The target is a DUF7674 family protein from Achromobacter.

Target sequence: MMEVLRGFVNKFRQCEFIRCGLEDEVEYWGEDIPVMLLFARIGREIVENFDKTPLETRRWIFSLIEEGMSDPDLNLQNHVATGLLEALDGSMKRDGYAMGDEISCQLGKQSQEYLVEWQKWSN

Starting nanobody, numbered sequentially rather than by an antibody scheme: EVQLVESGGGLVQPGRSLTLSCAASGFTFSIDLMGWYRQAPGKQRELVAAIYGDYKEYADSVKGRFTISRDNAKNSIYLQMNSLRPEDTALYYCAAHLLAPGAGYWGQGTQVTVSS

A model of the two together, with the target as the first chain:
Amino acid sequence: MMEVLRGFVNKFRQCEFIRCGLEDEVEYWGEDIPVMLLFARIGREIVENFDKTPLETRRWIFSLIEEGMSDPDLNLQNHVATGLLEALDGSMKRDGYAMGDEISCQLGKQSQEYLVEWQKWSN
Amino acid sequence: EVQLVESGGGLVQPGRSLTLSCAASGFTFSIDLMGWYRQAPGKQRELVAAIYGDYKEYADSVKGRFTISRDNAKNSIYLQMNSLRPEDTALYYCAAHLLAPGAGYWGQGTQVTVSS
């Protein structure tokens, strides 16, 4: 269970700004940080660095997210959805953020469907 | 503003049980992950248990003995601690995490002492 989740998180470490963000979370909270917080940090880092991220890296990042949302392991899907995607959604809807529509357009089908339902449910 | 107030700590004998409570105020429904950490004298603070929706996570040292639960109607989380051992002696902190914008909050802590 935890091996699958941490393994998926580790795939994103090839992206430097994500790796640095994950390392900062672990430094602050400790090595045994709840894994959901790592998923949430990935979502926040994507939004904070989106305008500086090359197109090829954007495509790779969003394909990984969709891979997680399409994975038969429902525990992995739930962490991608409730951790990563909800944090991403919240971060891109903060005041003054301009790239929200662009991010939304690049999400895969499963991810977009999740956020449509999440937005109906969330305030 | 988020405020976390712990209660339920005390002195107990080994093998006994305690229930810790954490009352939260200022939360919106979007504050999603809460948990318990502990710090023993001379040691680093460590995660004990976390809860997010139906998801629960436990430190290996407490699995099978401790149970985290959450009552959204009371804005509270609990830690049921069974089969307490002297090594469980620590100051226990409630924590809350906002997943976006990515903020963390700590309570002041409640002391648990397990001694003969």

Every structure and binding effect described here is a computational prediction, not a measurement.

## Mutant 1: Leu99 to Phe, Pro101 to Thr

In the binder's CDR3 loop, Leu99 rests against target Ala40 and hydrogen bonds through its backbone to target Arg44. Pro101 only grazes target Arg44 and Arg94. The binder with Phe99 and Thr101 is predicted to outbind the starting design, and it becomes the template for further mutations.

Phe99 keeps the old contacts and adds target Met36, Leu37, Gly83 and Ala87, although binder Ala100 loses touch with that last residue. Thr101 stays peripheral. The ring probably fills a hydrophobic hollow between helices, but the two mutations are not tested separately.

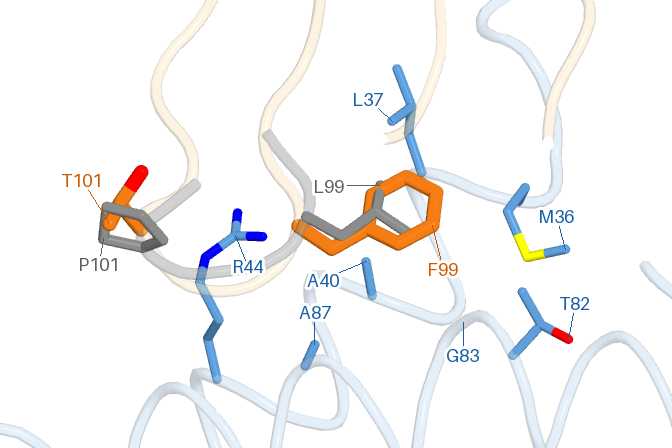
Leu99 to Phe and Pro101 to Thr, with old side chains in gray, new ones in orange, and target residues including Met36, Ala40 and Arg44 in blue. Each close-up shows one of several predicted models, with close polar atoms joined by dashes; only those that persist from model to model count as bonds in the text.

## Mutant 2: Tyr105 to Val

Binder Tyr105, in CDR3, has no lasting contact with the target. The change to Val seems to hurt predicted binding, so Tyr stays.

Val makes no lasting contact either, which leaves the loss unexplained by the interface. The ring may help support the loop's shape.

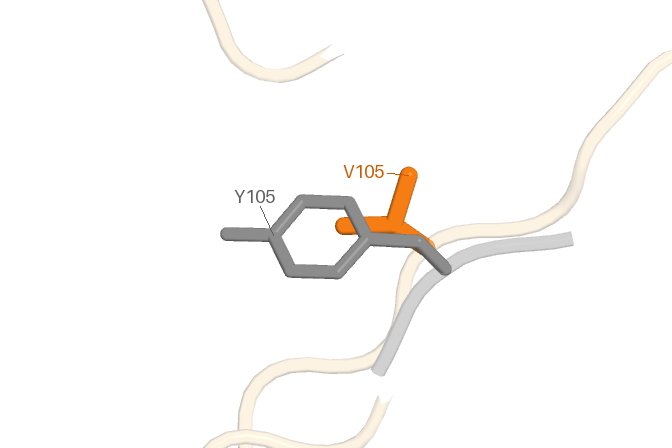
Tyr105 to Val, with no target residue near enough to draw.

## Mutant 3: Tyr55 to Leu

In CDR2, Tyr55 lies against target Asn78 and hydrogen bonds to it. The computed effect of Leu on binding is neutral, and the template is unchanged.

Leu only brushes target Met36, Asn75, Asn78, His79 and Thr82, and binder Leu33 loses contact with target Pro34. The missing hydrogen bond may be worth little in this template, as often happens when water can replace a partner.

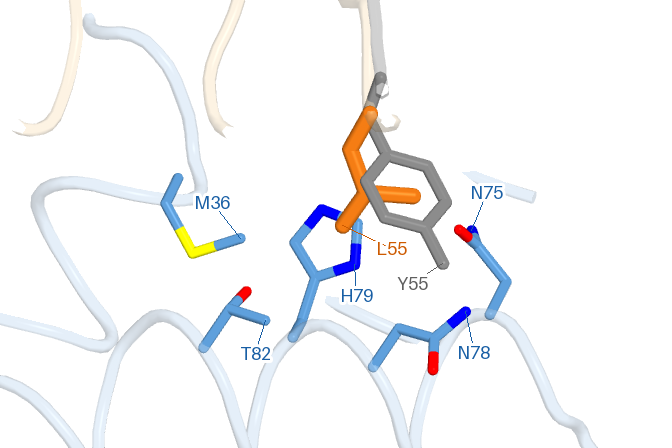
Tyr55 to Leu, shown with target Asn75, Asn78 and His79.

## Mutant 4: Tyr52 to Leu, Ala100 to Leu

Tyr52 in CDR2 touches target Met36 and hydrogen bonds to target His79, while Ala100 in CDR3 sits against target Gly90. The double Leu variant is one to drop: it is predicted to bind worse than the template.

Leu52 touches target Met36 and Thr82 but has no hydroxyl for target His79, which now bonds to binder Tyr55. Leu100 still rests on target Gly90 and gains nothing new. Losing Tyr52 is a plausible cause, though the extra bulk at position 100 could also contribute.

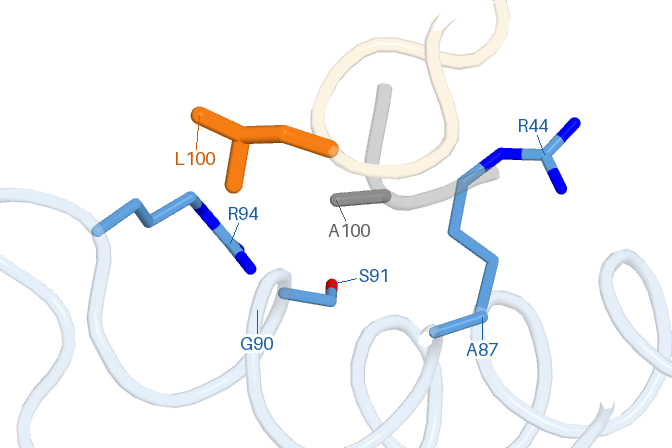
Ala100 to Leu, shown with target Ala87, Gly90 and Ser91.

## Mutant 5: Gly53 to Ser

Gly53 in CDR2 makes no consistent contact with the target. With the template as the baseline, Ser raises predicted affinity and is carried forward.

Ser53 itself only skims target Thr82. Elsewhere, binder Tyr55 gains contact and a hydrogen bond with target Asn75, while binder Leu47 loses its backbone bond to target Asp32. Ser is less flexible than Gly, so it may act indirectly by settling CDR2 into a useful shape.

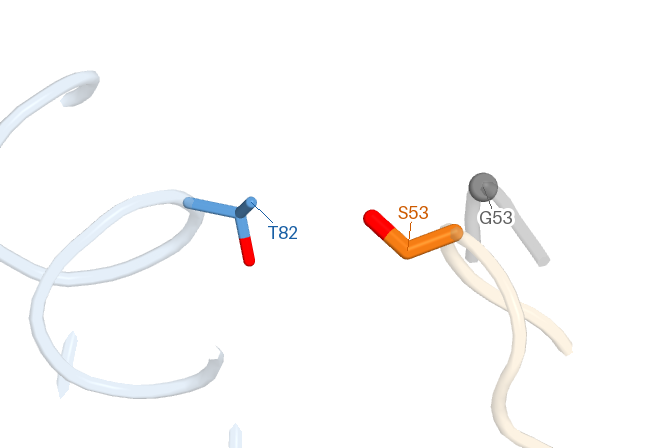
Gly53 to Ser beside target Thr82.

## Mutant 6: Leu33 to Trp, His97 to Trp

Leu33 in CDR1 contacts target Pro34 and Leu37, and His97 in CDR3 contacts target Trp29 and Leu37. Carrying Trp at both positions, the binder is expected to be far weaker than the template, and neither mutation is kept.

The mutant cannot be placed reliably on the target, so its contacts are unknown. Two bulky rings aimed at the area around target Leu37 may simply not fit.

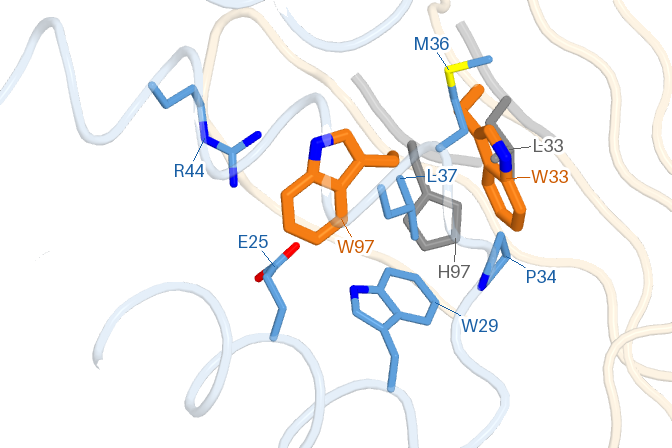
Leu33 to Trp and His97 to Trp, shown with target Trp29, Pro34 and Leu37.

## Mutant 7: His97 to Val, Gly104 to Tyr

Binder His97 leans on target Trp29 and Leu37, while Gly104, also in CDR3, hardly reaches that tryptophan. The binder with Val97 and Tyr104 is predicted to outbind the template by a wide margin, and takes its place.

Val97 keeps the same neighbors with a smaller, nonpolar side chain, and Tyr104 lies against target Tyr28 and Trp29. In the binder's framework, Trp106 gains a hydrogen bond to target Tyr28, and Leu47 recovers its bond to target Asp32. The pair probably gives this aromatic patch a better-fitting cover, though the credit cannot be divided.

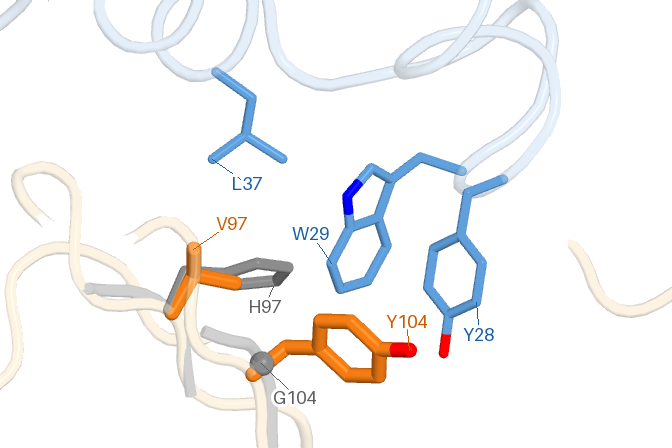
His97 to Val and Gly104 to Tyr, shown with target Tyr28, Trp29 and Leu37.

## Mutant 8: Phe99 to Gly, Gly102 to Trp

Binder Phe99 sits among target Met36, Leu37, Ala40, Gly83 and Ala87, with its backbone bonded to target Arg44. Binder Gly102 just grazes that arginine. The change to Gly99 and Trp102 seems to hurt badly in the prediction and is discarded.

Gly99 holds no stable contact. Trp102 reaches target Leu37, Ala40, Arg44 and Ala87, and binder Tyr104 gains a hydrogen bond to target Glu25. A ring supplied from another position apparently cannot replace Phe99, and moving the glycine may also reshape the loop.

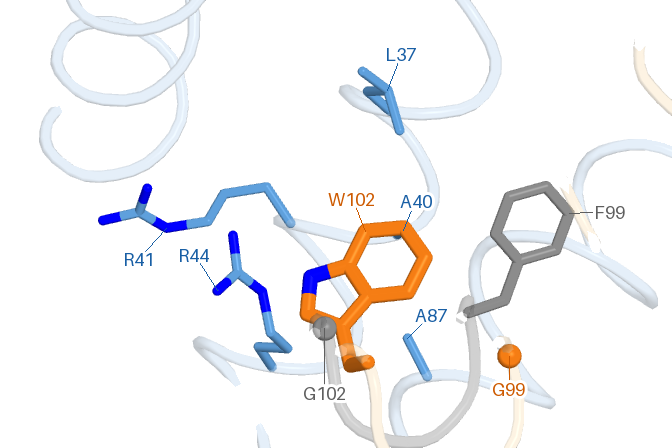
Phe99 to Gly and Gly102 to Trp near target Leu37, Ala40 and Arg44, with the old binder laid onto the new pose.

## Mutant 9: Glu57 to Leu, Val97 to Lys

Glu57 in CDR2 touches target Met2 and Pro34 and hydrogen bonds to the backbone of target Val35. Binder Val97 meets target Trp29 and Leu37. The computed effect of Leu57 with Lys97 is strongly negative, so the template stands.

No trustworthy bound arrangement emerges. Chemistry suggests two problems: the Leu side chain cannot accept a hydrogen bond, and Lys brings a charge to a hydrophobic site.

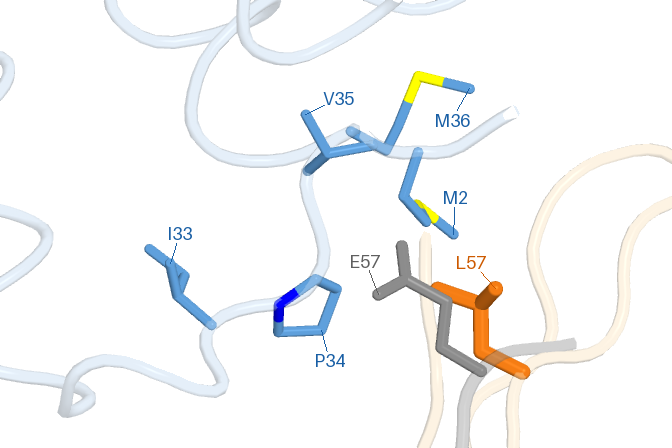
Glu57 to Leu, shown with target Met2, Pro34 and Val35.

## Mutant 10: Leu33 to Ile, Tyr52 to Ile

Binder Leu33 touches target Pro34 and Leu37. Binder Tyr52 lies against target Met36 and His79, hydrogen bonding to the latter. The double Ile variant is dropped, with far worse predicted binding.

Ile33 keeps the same partners, but Ile52 retains only target Met36, and binder Tyr55 lets go of target Asn75. The losses cluster in CDR2, which suggests position 52 as the main cause without clearing position 33.

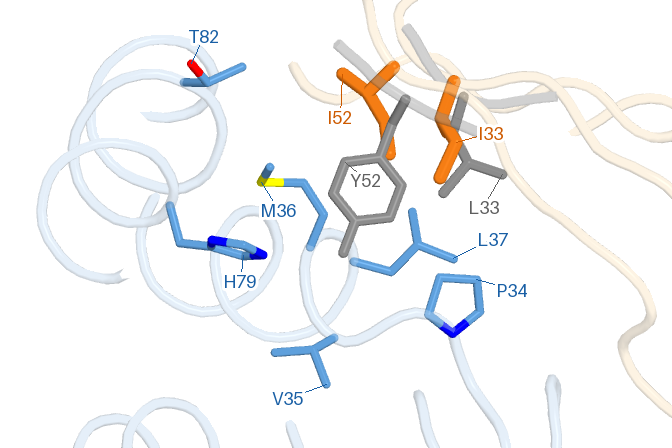
Leu33 to Ile and Tyr52 to Ile, shown with target Pro34, Met36, Leu37 and His79.

## Mutant 11: Phe99 to Leu, Tyr104 to Gly

Both mutations restore starting residues, removing the Phe99 ring from the hollow by target Ala40 and the Tyr104 ring from target Tyr28 and Trp29. Relative to the template, the pair lowers modelled affinity and is not kept.

Leu99 holds on to target Met36, Ala40 and Arg44 but not Leu37, Gly83 or Ala87, and Gly104 has no firm contact. Binder Ala100 also leaves target Gly90. A new hydrogen bond from binder Tyr37 to the backbone of target Trp29 apparently does not repay the lost packing.

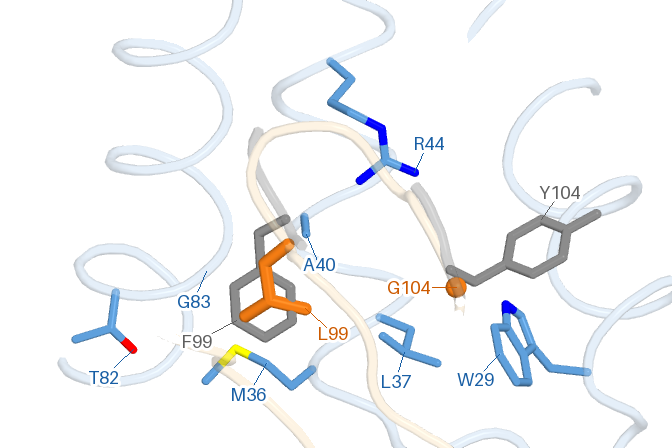
Phe99 to Leu and Tyr104 to Gly, shown with target Trp29, Met36 and Ala40.

## Mutant 12: Glu57 to Leu, Val97 to Leu

Binder Glu57 bonds to the target's Val35 backbone beside Met2 and Pro34, and binder Val97 touches target Trp29 and Leu37. Carrying Leu at both positions, the binder is predicted to be much weaker, and the template stays.

Leu97 preserves the contacts of Val, but Leu57 keeps only target Pro34. Binder Ala50 separates from that proline, and binder Tyr52 from target His79. With no charge at position 97 this time, suspicion shifts toward the loss of Glu57, which may help position CDR2.

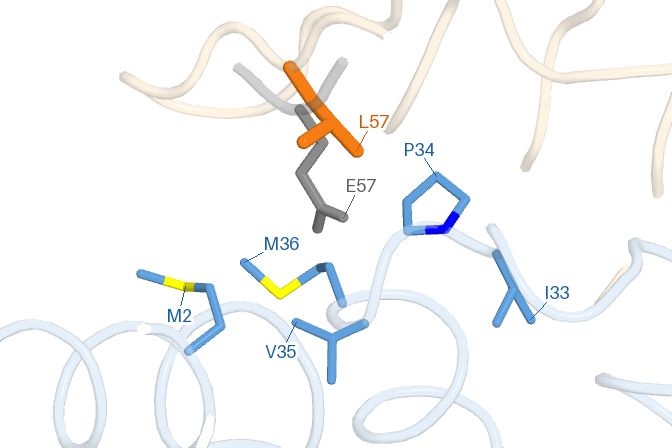
Glu57 to Leu near target Met2, Pro34 and Val35.

## Mutant 13: Glu57 to Met, Tyr104 to Phe

Met replaces the carboxylate that bonds to target Val35, and Phe removes the hydroxyl from the ring covering target Tyr28 and Trp29. The binder with both mutations is predicted to underperform the template by a long way and is set aside.

Met57 contacts only target Pro34, and Phe104 only target Trp29. Met has roughly the reach of Glu, so length alone seems insufficient, although the lost contact with target Tyr28 may share the blame.

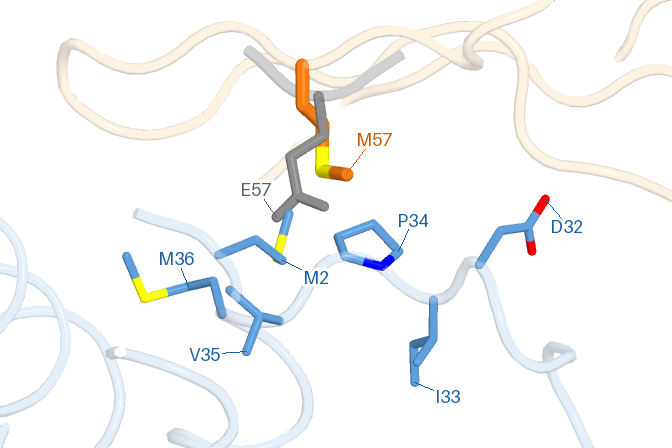
Glu57 to Met, shown with target Met2, Pro34 and Val35.

## Mutant 14: Tyr52 to Phe, Phe99 to Leu

Binder Tyr52 engages target Met36 and His79, while binder Phe99 spans the hollow from target Leu37 to Ala87. The change to Phe52 and Leu99 seems to hurt computed binding, so neither is adopted.

Phe52 touches target Met36 and Thr82 with no bond to His79, and Leu99 retains just target Ala40 and Arg44. Binder Leu33 loses target Pro34, and binder Tyr55 loses target Asn75. Both the missing hydroxyl and the emptier hollow are plausible costs.

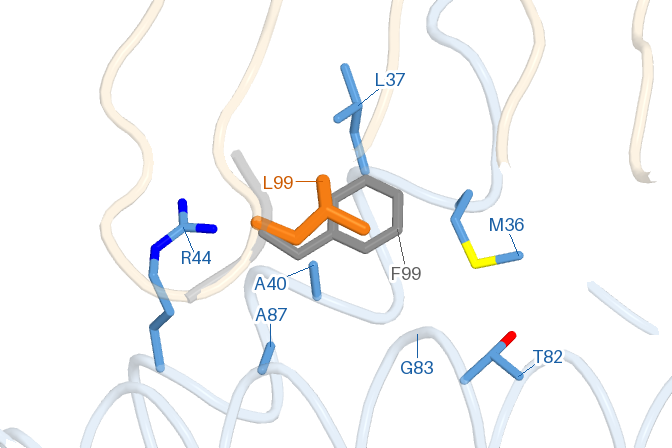
Phe99 to Leu, shown with target Leu37, Ala40, Arg44 and Ala87.

## Mutant 15: Glu57 to Met, Leu98 to Asp

Binder Glu57 engages target Met2, Pro34 and Val35, whereas Leu98 in CDR3 only brushes target Arg44. The predicted effect of Met57 with Asp98 is strongly negative, and the template is retained.

Met57 again keeps only target Pro34, and binder Tyr55 sits less snugly against target Asn75. Asp98 forms no lasting contact, despite the positive charge on target Arg44. Every mutant lacking Glu57 fares very poorly, which implicates its hydrogen bond, although each carries a second mutation.

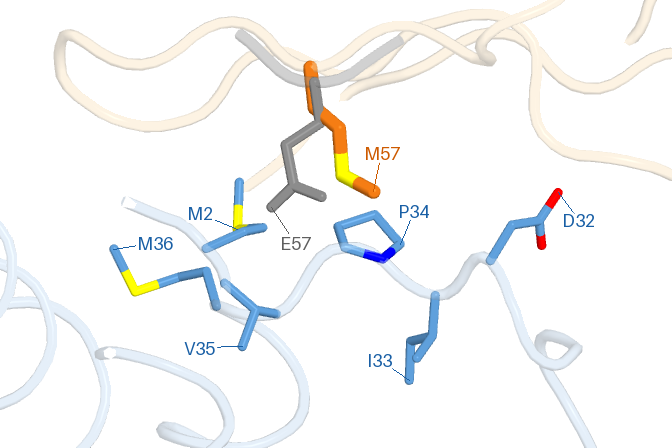
Glu57 to Met near target Met2, Pro34 and Val35.

## Mutant 16: Phe99 to Tyr

This mutation adds a hydroxyl to the binder ring lodged among target Met36, Leu37, Ala40, Gly83 and Ala87. The Tyr99 variant brings no predicted gain and no loss, so Phe stays.

Tyr reproduces every contact, including the backbone bond to target Arg44. The ring appears to do the work, with the hydroxyl merely tolerated.

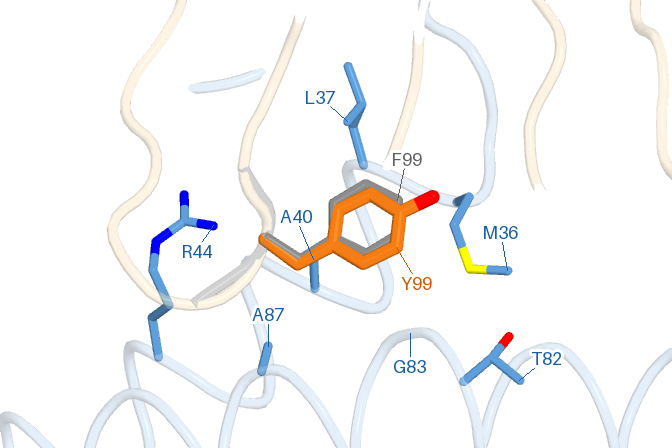
Phe99 to Tyr among target Met36, Leu37, Ala40, Gly83 and Ala87.

## Mutant 17: Tyr52 to Gln

Binder Tyr52 rests on target Met36 and His79 and hydrogen bonds to the histidine. With the template as the baseline, Gln lowers predicted affinity and is rejected.

Gln52 keeps target Met36 and bonds to target Thr82 instead. Binder Tyr55 trades target Asn75 for Met36, and binder Leu33 loses target Pro34. This single mutation suggests that not just any hydrogen bond will do: Tyr probably both reaches target His79 and keeps its own neighbors in place.

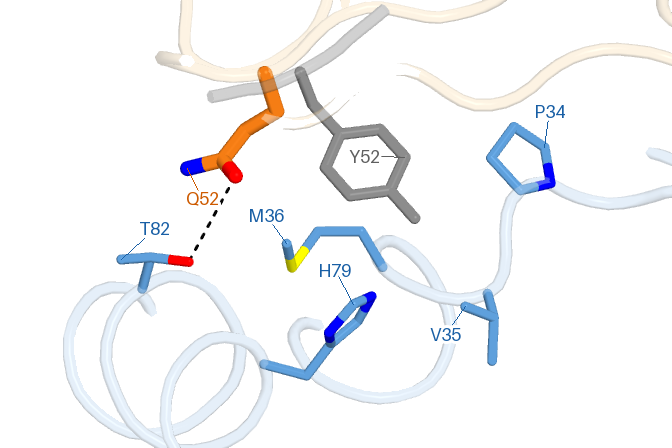
Tyr52 to Gln, shown with target Met36, His79 and Thr82.

## What this target wants

The best design is mutant 7, which carries Gly53 to Ser, His97 to Val, Leu99 to Phe, Pro101 to Thr and Gly104 to Tyr. It is predicted to bind far better than the starting nanobody, and its interface is modelled with confidence.

Final sequence: EVQLVESGGGLVQPGRSLTLSCAASGFTFSIDLMGWYRQAPGKQRELVAAIYSDYKEYADSVKGRFTISRDNAKNSIYLQMNSLRPEDTALYYCAAVLFATGAYYWGQGTQVTVSS

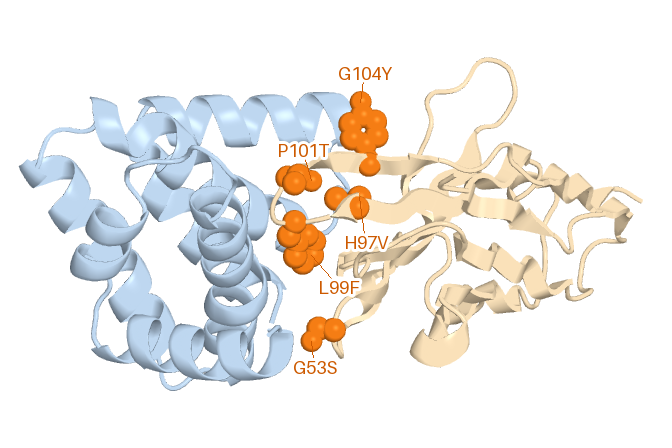
The final complex, with the target in pale blue, the binder in pale orange and side chains that differ from the start as orange spheres.

In CDR3, the predictions favor well-fitted hydrophobic and aromatic side chains. Phe or Tyr at binder position 99 fills the hollow lined by target Met36, Leu37, Ala40, Gly83 and Ala87. A compact Val97 together with Tyr104 covers target Tyr28, Trp29 and Leu37, flanked by the binder's framework residues Tyr37, Arg45 and Trp106.

In CDR2, they favor precisely placed polar groups: Glu57 for the backbone of target Val35, Tyr52 for target His79, and Ser over Gly at position 53. Binder Tyr55 bonds to target Asn75 and Asn78, although Leu does about as well in an earlier template.

The predictions argue against replacing binder Tyr52, or swapping Tyr105 for Val even though it lacks a steady target contact. On the less direct evidence of paired mutations, they also disfavor a nonpolar residue at binder position 57, a smaller one at 99, Lys at 97, and Trp at both 33 and 97.